Fitting a nanobody to a Rad51-like protein

A lone tryptophan sits near the end of the target's tail, bordering a site made of a helix face, a strand edge and several loops. The target is a DNA recombination and repair protein Rad51-like C-terminal domain-containing protein from an Anaerolineaceae bacterium.

Target: MNSMLFPASTGTITLAIAPHAGISLVDEVIAHLALSNSVRVFDCGNRTNVFPIAKIIRSLTTDVDNALAAIQVSRAFTCYQVTAMLHQEPALKGTPIIVVDLLSTFLDEDVSLTESHRLLAQSITSLQRLCKTSPILITINPLLSLSAERISLLNALAQIAQITYRFEETVPVLPQQQEMLWPPEI

Starting nanobody: QVQLQESGGGLVQAGGSLRLSCAASGSTSRIFGMGWYRQAPGKEREFVAGIFVSRFLGYADSVKGRFTISRDNDTVYLQMNSLKPEDTAVYYCAAAKKASLTSGDDNDYWGQGTQVTVSS

A model of the two together, with the target as the first chain:
Amino acid sequence: MNSMLFPASTGTITLAIAPHAGISLVDEVIAHLALSNSVRVFDCGNRTNVFPIAKIIRSLTTDVDNALAAIQVSRAFTCYQVTAMLHQEPALKGTPIIVVDLLSTFLDEDVSLTESHRLLAQSITSLQRLCKTSPILITINPLLSLSAERISLLNALAQIAQITYRFEETVPVLPQQQEMLWPPEI
Amino acid sequence: QVQLQESGGGLVQAGGSLRLSCAASGSTSRIFGMGWYRQAPGKEREFVAGIFVSRFLGYADSVKGRFTISRDNDTVYLQMNSLKPEDTAVYYCAAAKKASLTSGDDNDYWGQGTQVTVSS
């Protein structure tokens, strides 16, 4: 029964479709998880920057060095590198996994659609293996302007996700919504 | 301990609108996320909409553009427009106090549910 709030529990893959691959949301998620967990991050779109994450952590705890030490980031710049690093990753036994901007390198026009699908299928197999012991959050950009041919890559990914979130821009429309912050702990 | 109380469910014709409310009480400080799930008879409970870290609004694909989630203090609202018979379900409010690897512990809280029925 999949009844979890974000991020999903072990055995689930969550897909977030968000502007800029959700990097602002991801920074918050990483920072909050790092307060009490190791966090494994696969940056597939060259979007992860430690400075915003550290800023959030400093607002949440005085134990900043231990929280930062809990975050492990690997970067990939090609879909071949994405596929290889996911394949090589051992089972992480409870460590939440965040995959940032997964499809970015699979959308490279220098890689044929057939090859992109083949490599994405291998990456999906690796992700399904990893999610048996770790919750996985995958982020991607909205694909509103993609060619019809490349939309099939999104469809393949969406088929394996148990939960898909579509996020709006983070800029509030109304001041009252912008002021909706939970109070600090009492 | 967080208690969640839903209201606003009912019967509505297709194309109509409803607004669900979820009032949170108890130890409501430092909630990581609040949102709505729904469960139709014989189906698995599914995510509908959520507010995360008080500012990120996320929606299930099936409701985006029709449903709007919002918050005022400790109350979260789900405005449901252009309702379809497929939206018929018990709607549950849910809250998590922190990002978590597991569900169903002291971190996850659920309301009793409110029935939404959309007639054709």

All structures here are computed, so every binding effect is a prediction, not a measurement. Numbering is sequential along each chain, with no antibody scheme, and every mutation is in the binder.

Round 1. In CDR2, F56 rests against target S24, L25, E28, F167 and T170. Is F to M at position 56 an upgrade?

Result: No, more of a predicted sidegrade. M56 keeps target F167 and reaches G22 and E169. The binder shifts, gaining helix contacts but losing some with target W182, changes that may cancel out.

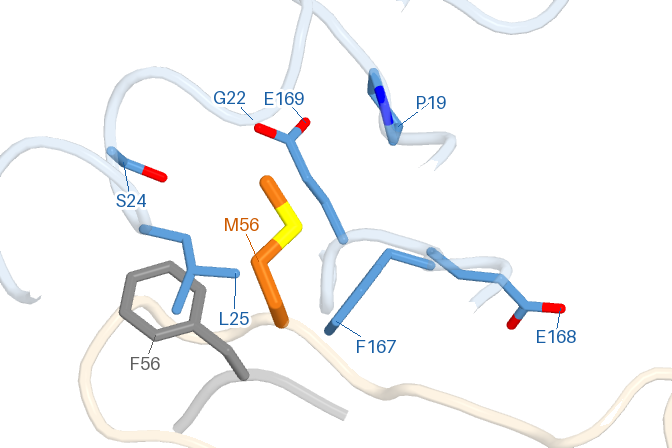
F to M at position 56, old side chain gray and new orange, with target residues including L25, F167 and E169 in blue. Each close-up shows one of several predicted models, with close polar atoms joined by dashes; a bond that most other predictions lack is treated as absent in the text.

Round 2. Binder F52 lies against target F6 and F167. Is binding lower or higher after F to L at position 52?

Result: Far lower in the prediction, with no reliable bound arrangement. Leucine is probably too small to complete this aromatic cluster.

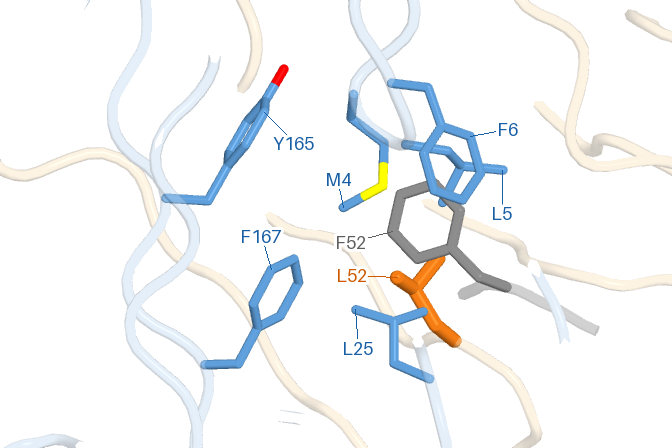
F to L at position 52, near target F6, Y165 and F167.

Round 3. In CDR3, S100 grazes target P7 and L33. Does S to P at position 100 improve on the running best?

Result: No, it is predicted to be a long step backward, and no convincing complex forms. Those faint contacts explain little; proline may restrict the loop or remove a useful backbone NH.

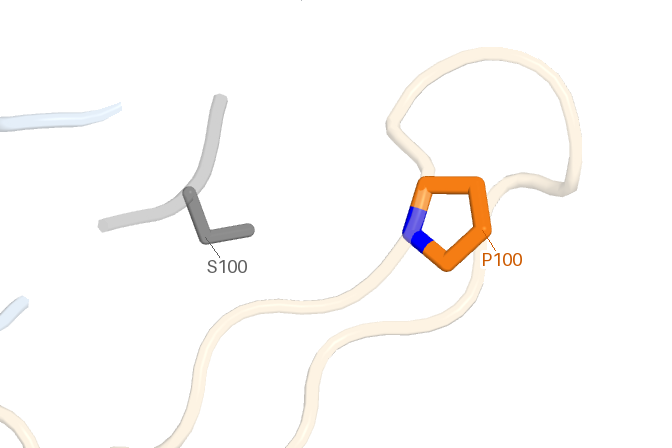
S to P at position 100, overlaid on the earlier pose.

Round 4. Binder I31 touches target W182, and binder F52 meets target F6 and F167. Any binding benefit from I to Y at position 31 with F to S at position 52?

Result: None. The pair is a serious predicted liability, leaving the pose uncertain. Losing the ring at 52 could suffice, given round 2, so tyrosine's effect is unknown.

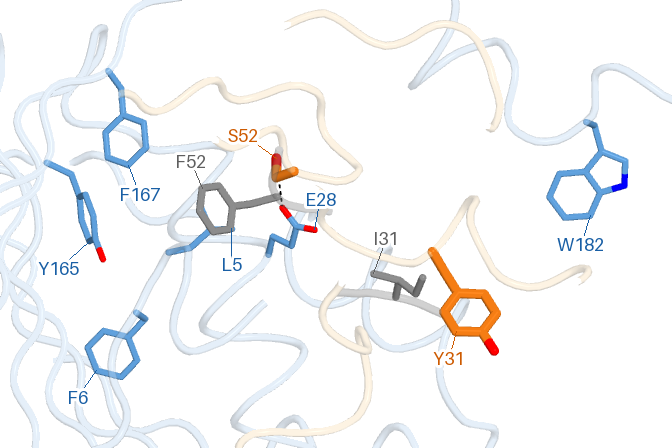
I to Y at position 31 and F to S at position 52, near target F6, F167 and W182.

Round 5. Binder L57 shares a backbone hydrogen bond with target E168. Would L to W at position 57 tighten or loosen the grip?

Result: Loosen it greatly, by prediction, with no dependable pose. The bond needs no particular side chain, so tryptophan's bulk may be the trouble.

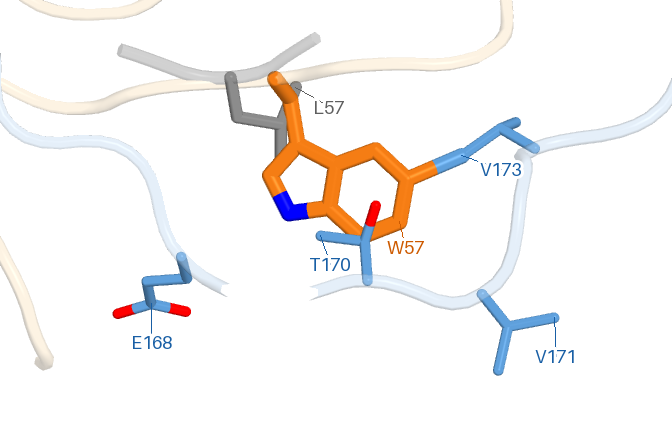
L to W at position 57, near target E168 and T170.

Round 6. In CDR3, S103 only brushes target S9. Is S to W at position 103 an upgrade?

Result: No, a steep predicted downgrade, without a settled pose. So slight a contact cannot explain it, though a large ring might disturb the loop.

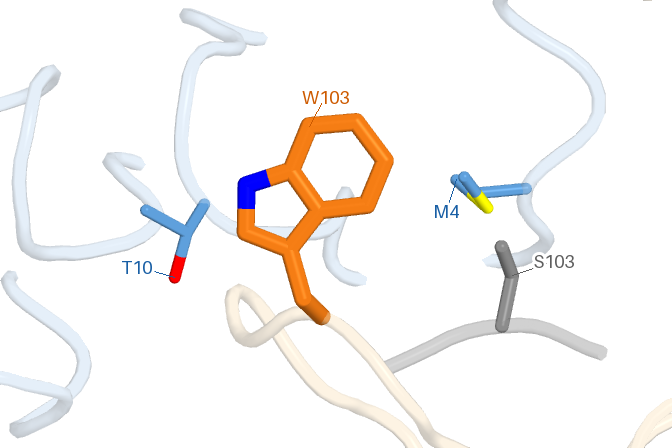
S to W at position 103, overlaid on the earlier pose near target M4 and T10.

Round 7. Binder V53 touches target E28, while binder Y59 pairs with the backbone of target R166 and leans on E168. Is binding lower or higher after V to W at position 53 and Y to N at position 59?

Result: Predicted binding is much lower, and the binder cannot be placed reliably. Crowding at the helix or lost packing on the strand could be responsible.

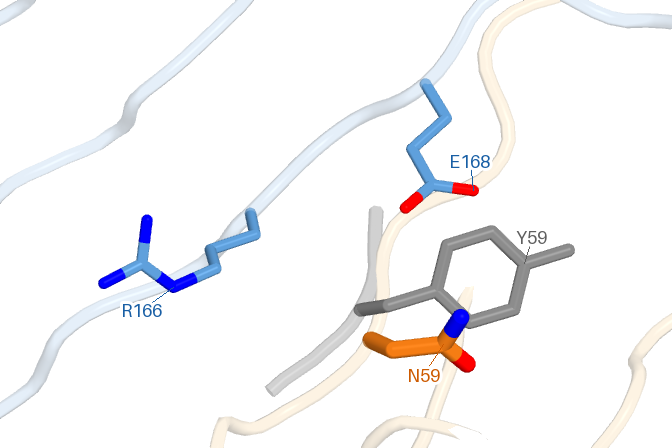
Y to N at position 59, near target R166 and E168.

Round 8. In CDR1, G33 scarcely reaches target L5. Does G to M at position 33 improve on the running best?

Result: Yes, a predicted improvement, which replaces the starting design. M33 has no stable target contact, so it may act by reshaping its surroundings. Binder F32 gains target V29, and binder R55 trades its salt bridge with target E28 for a backbone bond to T170.

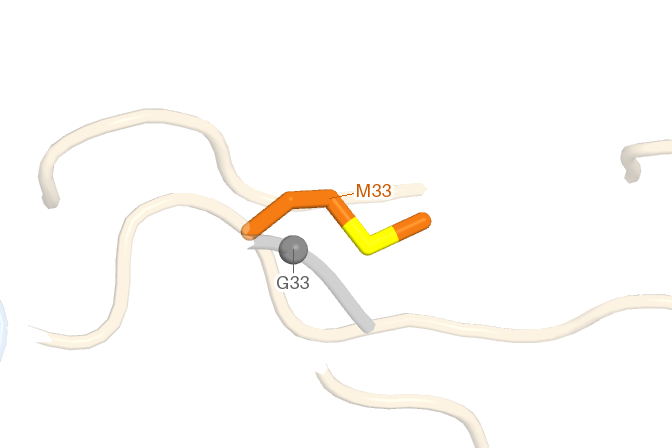
G to M at position 33, with no target residue close enough to draw.

Round 9. Binder F32 contacts target F6, L25 and V29; binder L101 nestles among target P7, L33, P96 and P135. Any benefit from F to K at position 32 with L to A at position 101?

Result: None. Together they are a major predicted liability, with no trustworthy pose. Both probably sacrifice hydrophobic packing, one by adding charge and the other by shrinking.

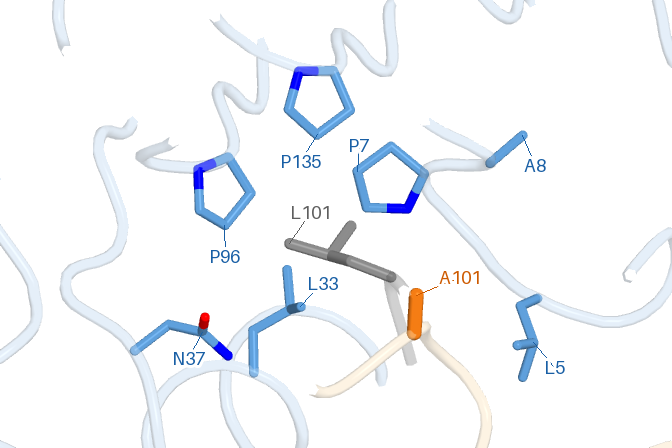
L to A at position 101, near target P7, L33, P96 and P135.

Round 10. Binder L57 bonds to target E168 and touches T170; binder S100 skims target L5, F6, P7 and L33. Would L to F at position 57 with S to Y at position 100 tighten or loosen the grip?

Result: Neither, the prediction suggests, and the running best stands. F57 keeps leucine's contacts, while Y100 lies on target L5 and bonds to the F6 backbone. Losses elsewhere, including binder R55's bond to target T170, may offset the gains.

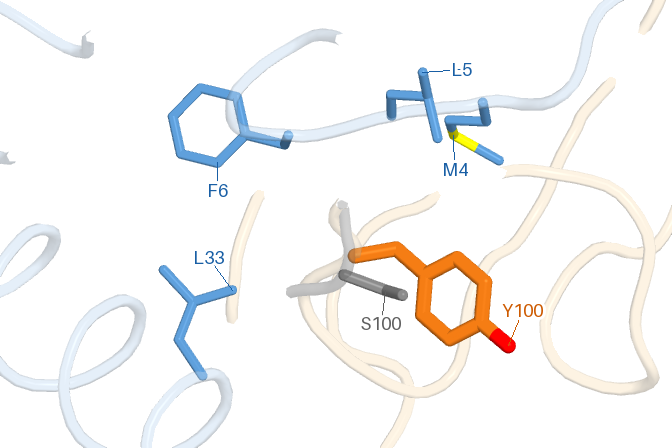
S to Y at position 100, near target L5, F6 and L33.

Round 11. Binder K98 leans on target H32, and binder L101 on target P7, L33, P96 and P135. Is K to R at position 98 with L to F at position 101 an upgrade?

Result: Yes, a predicted upgrade, and both carry forward. R98 only grazes target H32, while F101 meets target N37, P96 and P135. A ring plausibly suits this proline-rich patch, though neither mutation is tested alone.

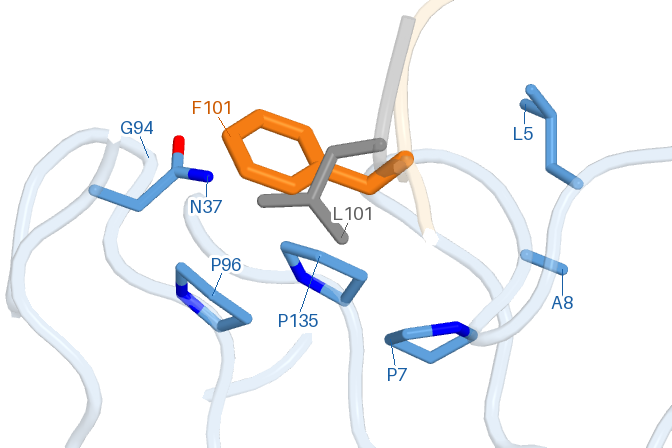
L to F at position 101, near target N37, P96 and P135.

Round 12. Binder R55 again forms a salt bridge with target E28, and binder L57 bonds to target E168. Is binding lower or higher after R to G at position 55 and L to I at position 57?

Result: Lower, as modeled. I57 keeps the backbone bond, but G55 hardly reaches target T170 and L181, and the binder moves. Lost charge, added flexibility or isoleucine's branching might each contribute.

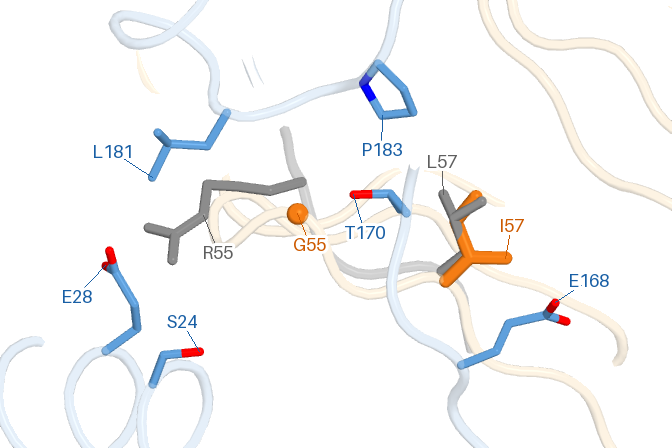
R to G at position 55 and L to I at position 57, near target E28, E168 and T170.

Round 13. Binder T28 brushes target W182, and binder F56 contacts target S24, L25 and F167. Does T to G at position 28 with F to L at position 56 improve on the running best?

Result: Yes, a large predicted improvement, and both are kept. G28 skims target W182 and P183; L56 sits against target L25, F167 and E169. Binder F32 and F52 gain target L25, and binder S54 gains target S24. Leucine may let its neighbors settle closer, or glycine may relax CDR1; their effects cannot be separated.

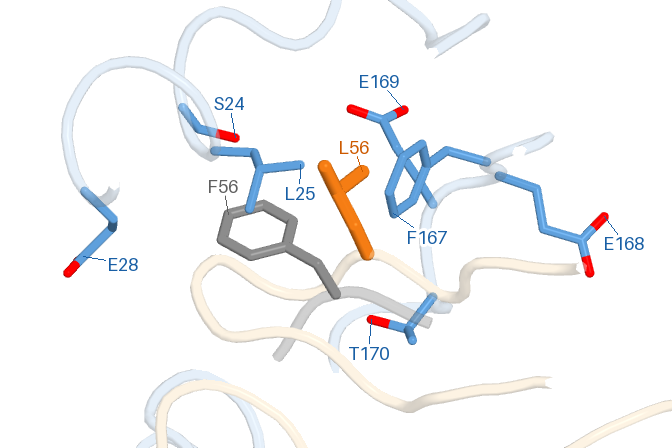
F to L at position 56, near target L25, F167 and E169.

Round 14. Binder A95 lightly touches target M4, while binder F101 covers target P7, L33, N37, P96 and P135. Any benefit from A to D at position 95 with F to S at position 101?

Result: None. The computed penalty is heavy. D95 finds no lasting partner, and S101 leaves the patch, merely grazing target M4 as the pose changes. Losing the ring probably hurts, and the new charge may too.

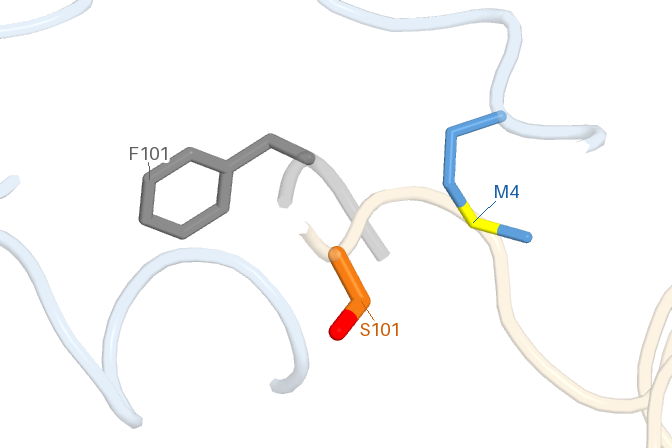
F to S at position 101 near target M4, with the old binder overlaid on the new pose.

Round 15. Binder F32 contacts target F6, L25, V29 and H32; binder A99 touches target V29 and hydrogen-bonds through its backbone to H32. Would F to N at position 32 with A to P at position 99 tighten or loosen the grip?

Result: Loosen it sharply, in the model. N32 swaps hydrophobic packing for a hydrogen bond to target E28. P99 touches target E28, V29 and H32 but loses the hydrogen bond, perhaps because proline lacks an NH. The displaced binder also loses backbone pairing with target R166.

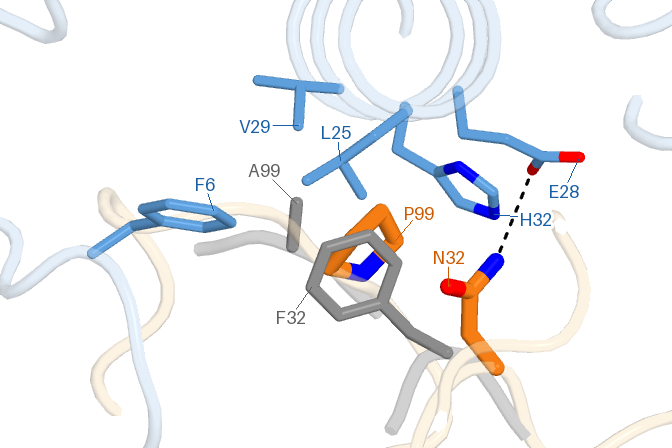
F to N at position 32 and A to P at position 99, near target E28, V29 and H32.

Round 16. Binder R30 forms a salt bridge with target E28 and touches L181; binder D108 hydrogen-bonds to the backbone of target M4. Is R to S at position 30 with D to A at position 108 an upgrade?

Result: No, a predicted sidegrade, and neither is kept. S30 just reaches target I186, and A108 has no consistent contact. The pose adjusts, and binder Y37 and R45 make new contacts with target M4, possibly compensating.

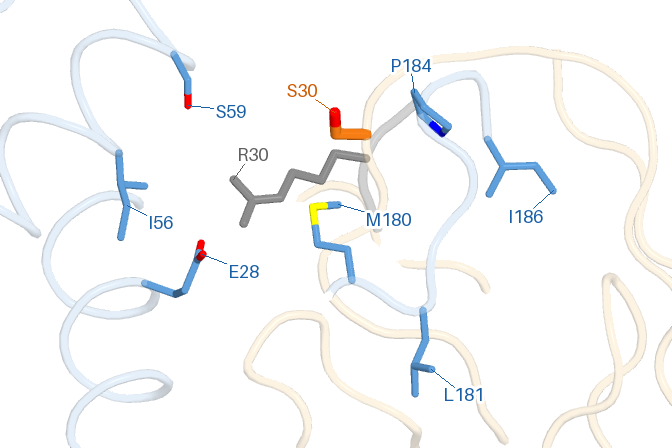
R to S at position 30, near target E28, L181 and I186.

The best design carries G28, M33, L56, R98 and F101, and is predicted to bind far better than the start.

Final nanobody: QVQLQESGGGLVQAGGSLRLSCAASGSGSRIFMMGWYRQAPGKEREFVAGIFVSRLLGYADSVKGRFTISRDNDTVYLQMNSLKPEDTAVYYCAAAKRASFTSGDDNDYWGQGTQVTVSS

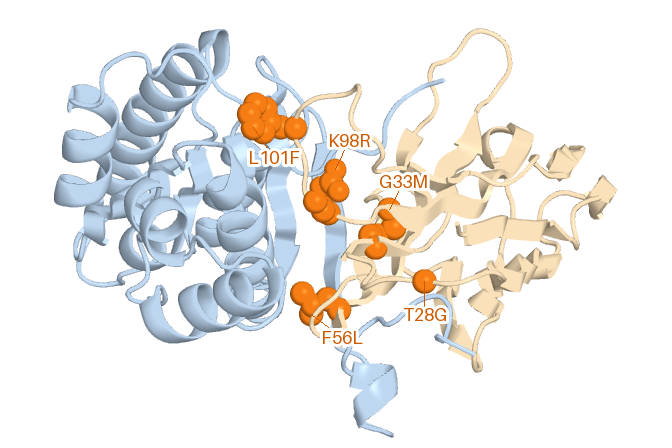
The final complex, target pale blue and binder pale orange, with changed side chains as orange spheres.

The predictions favor a binder with hydrophobic anchors: F52 against target F6 and F167, F32 over target L25 and V29, and F101 among the target's prolines. Only F52 is tested alone. They also favor methionine at 33, and leucine at 56 together with glycine at 28. Binder positions 55, 57, 59 and 61 supply backbone bonds along the target's strand edge, while nonpolar I31 and M34 meet target W182.

The modeled results argue against shrinking the anchors or making them polar, against tryptophan at 57 or 103, and against proline at 100 and possibly 99. The charges at binder positions 30 and 108 appear dispensable, so preserving hydrophobic fit and backbone pairing comes first.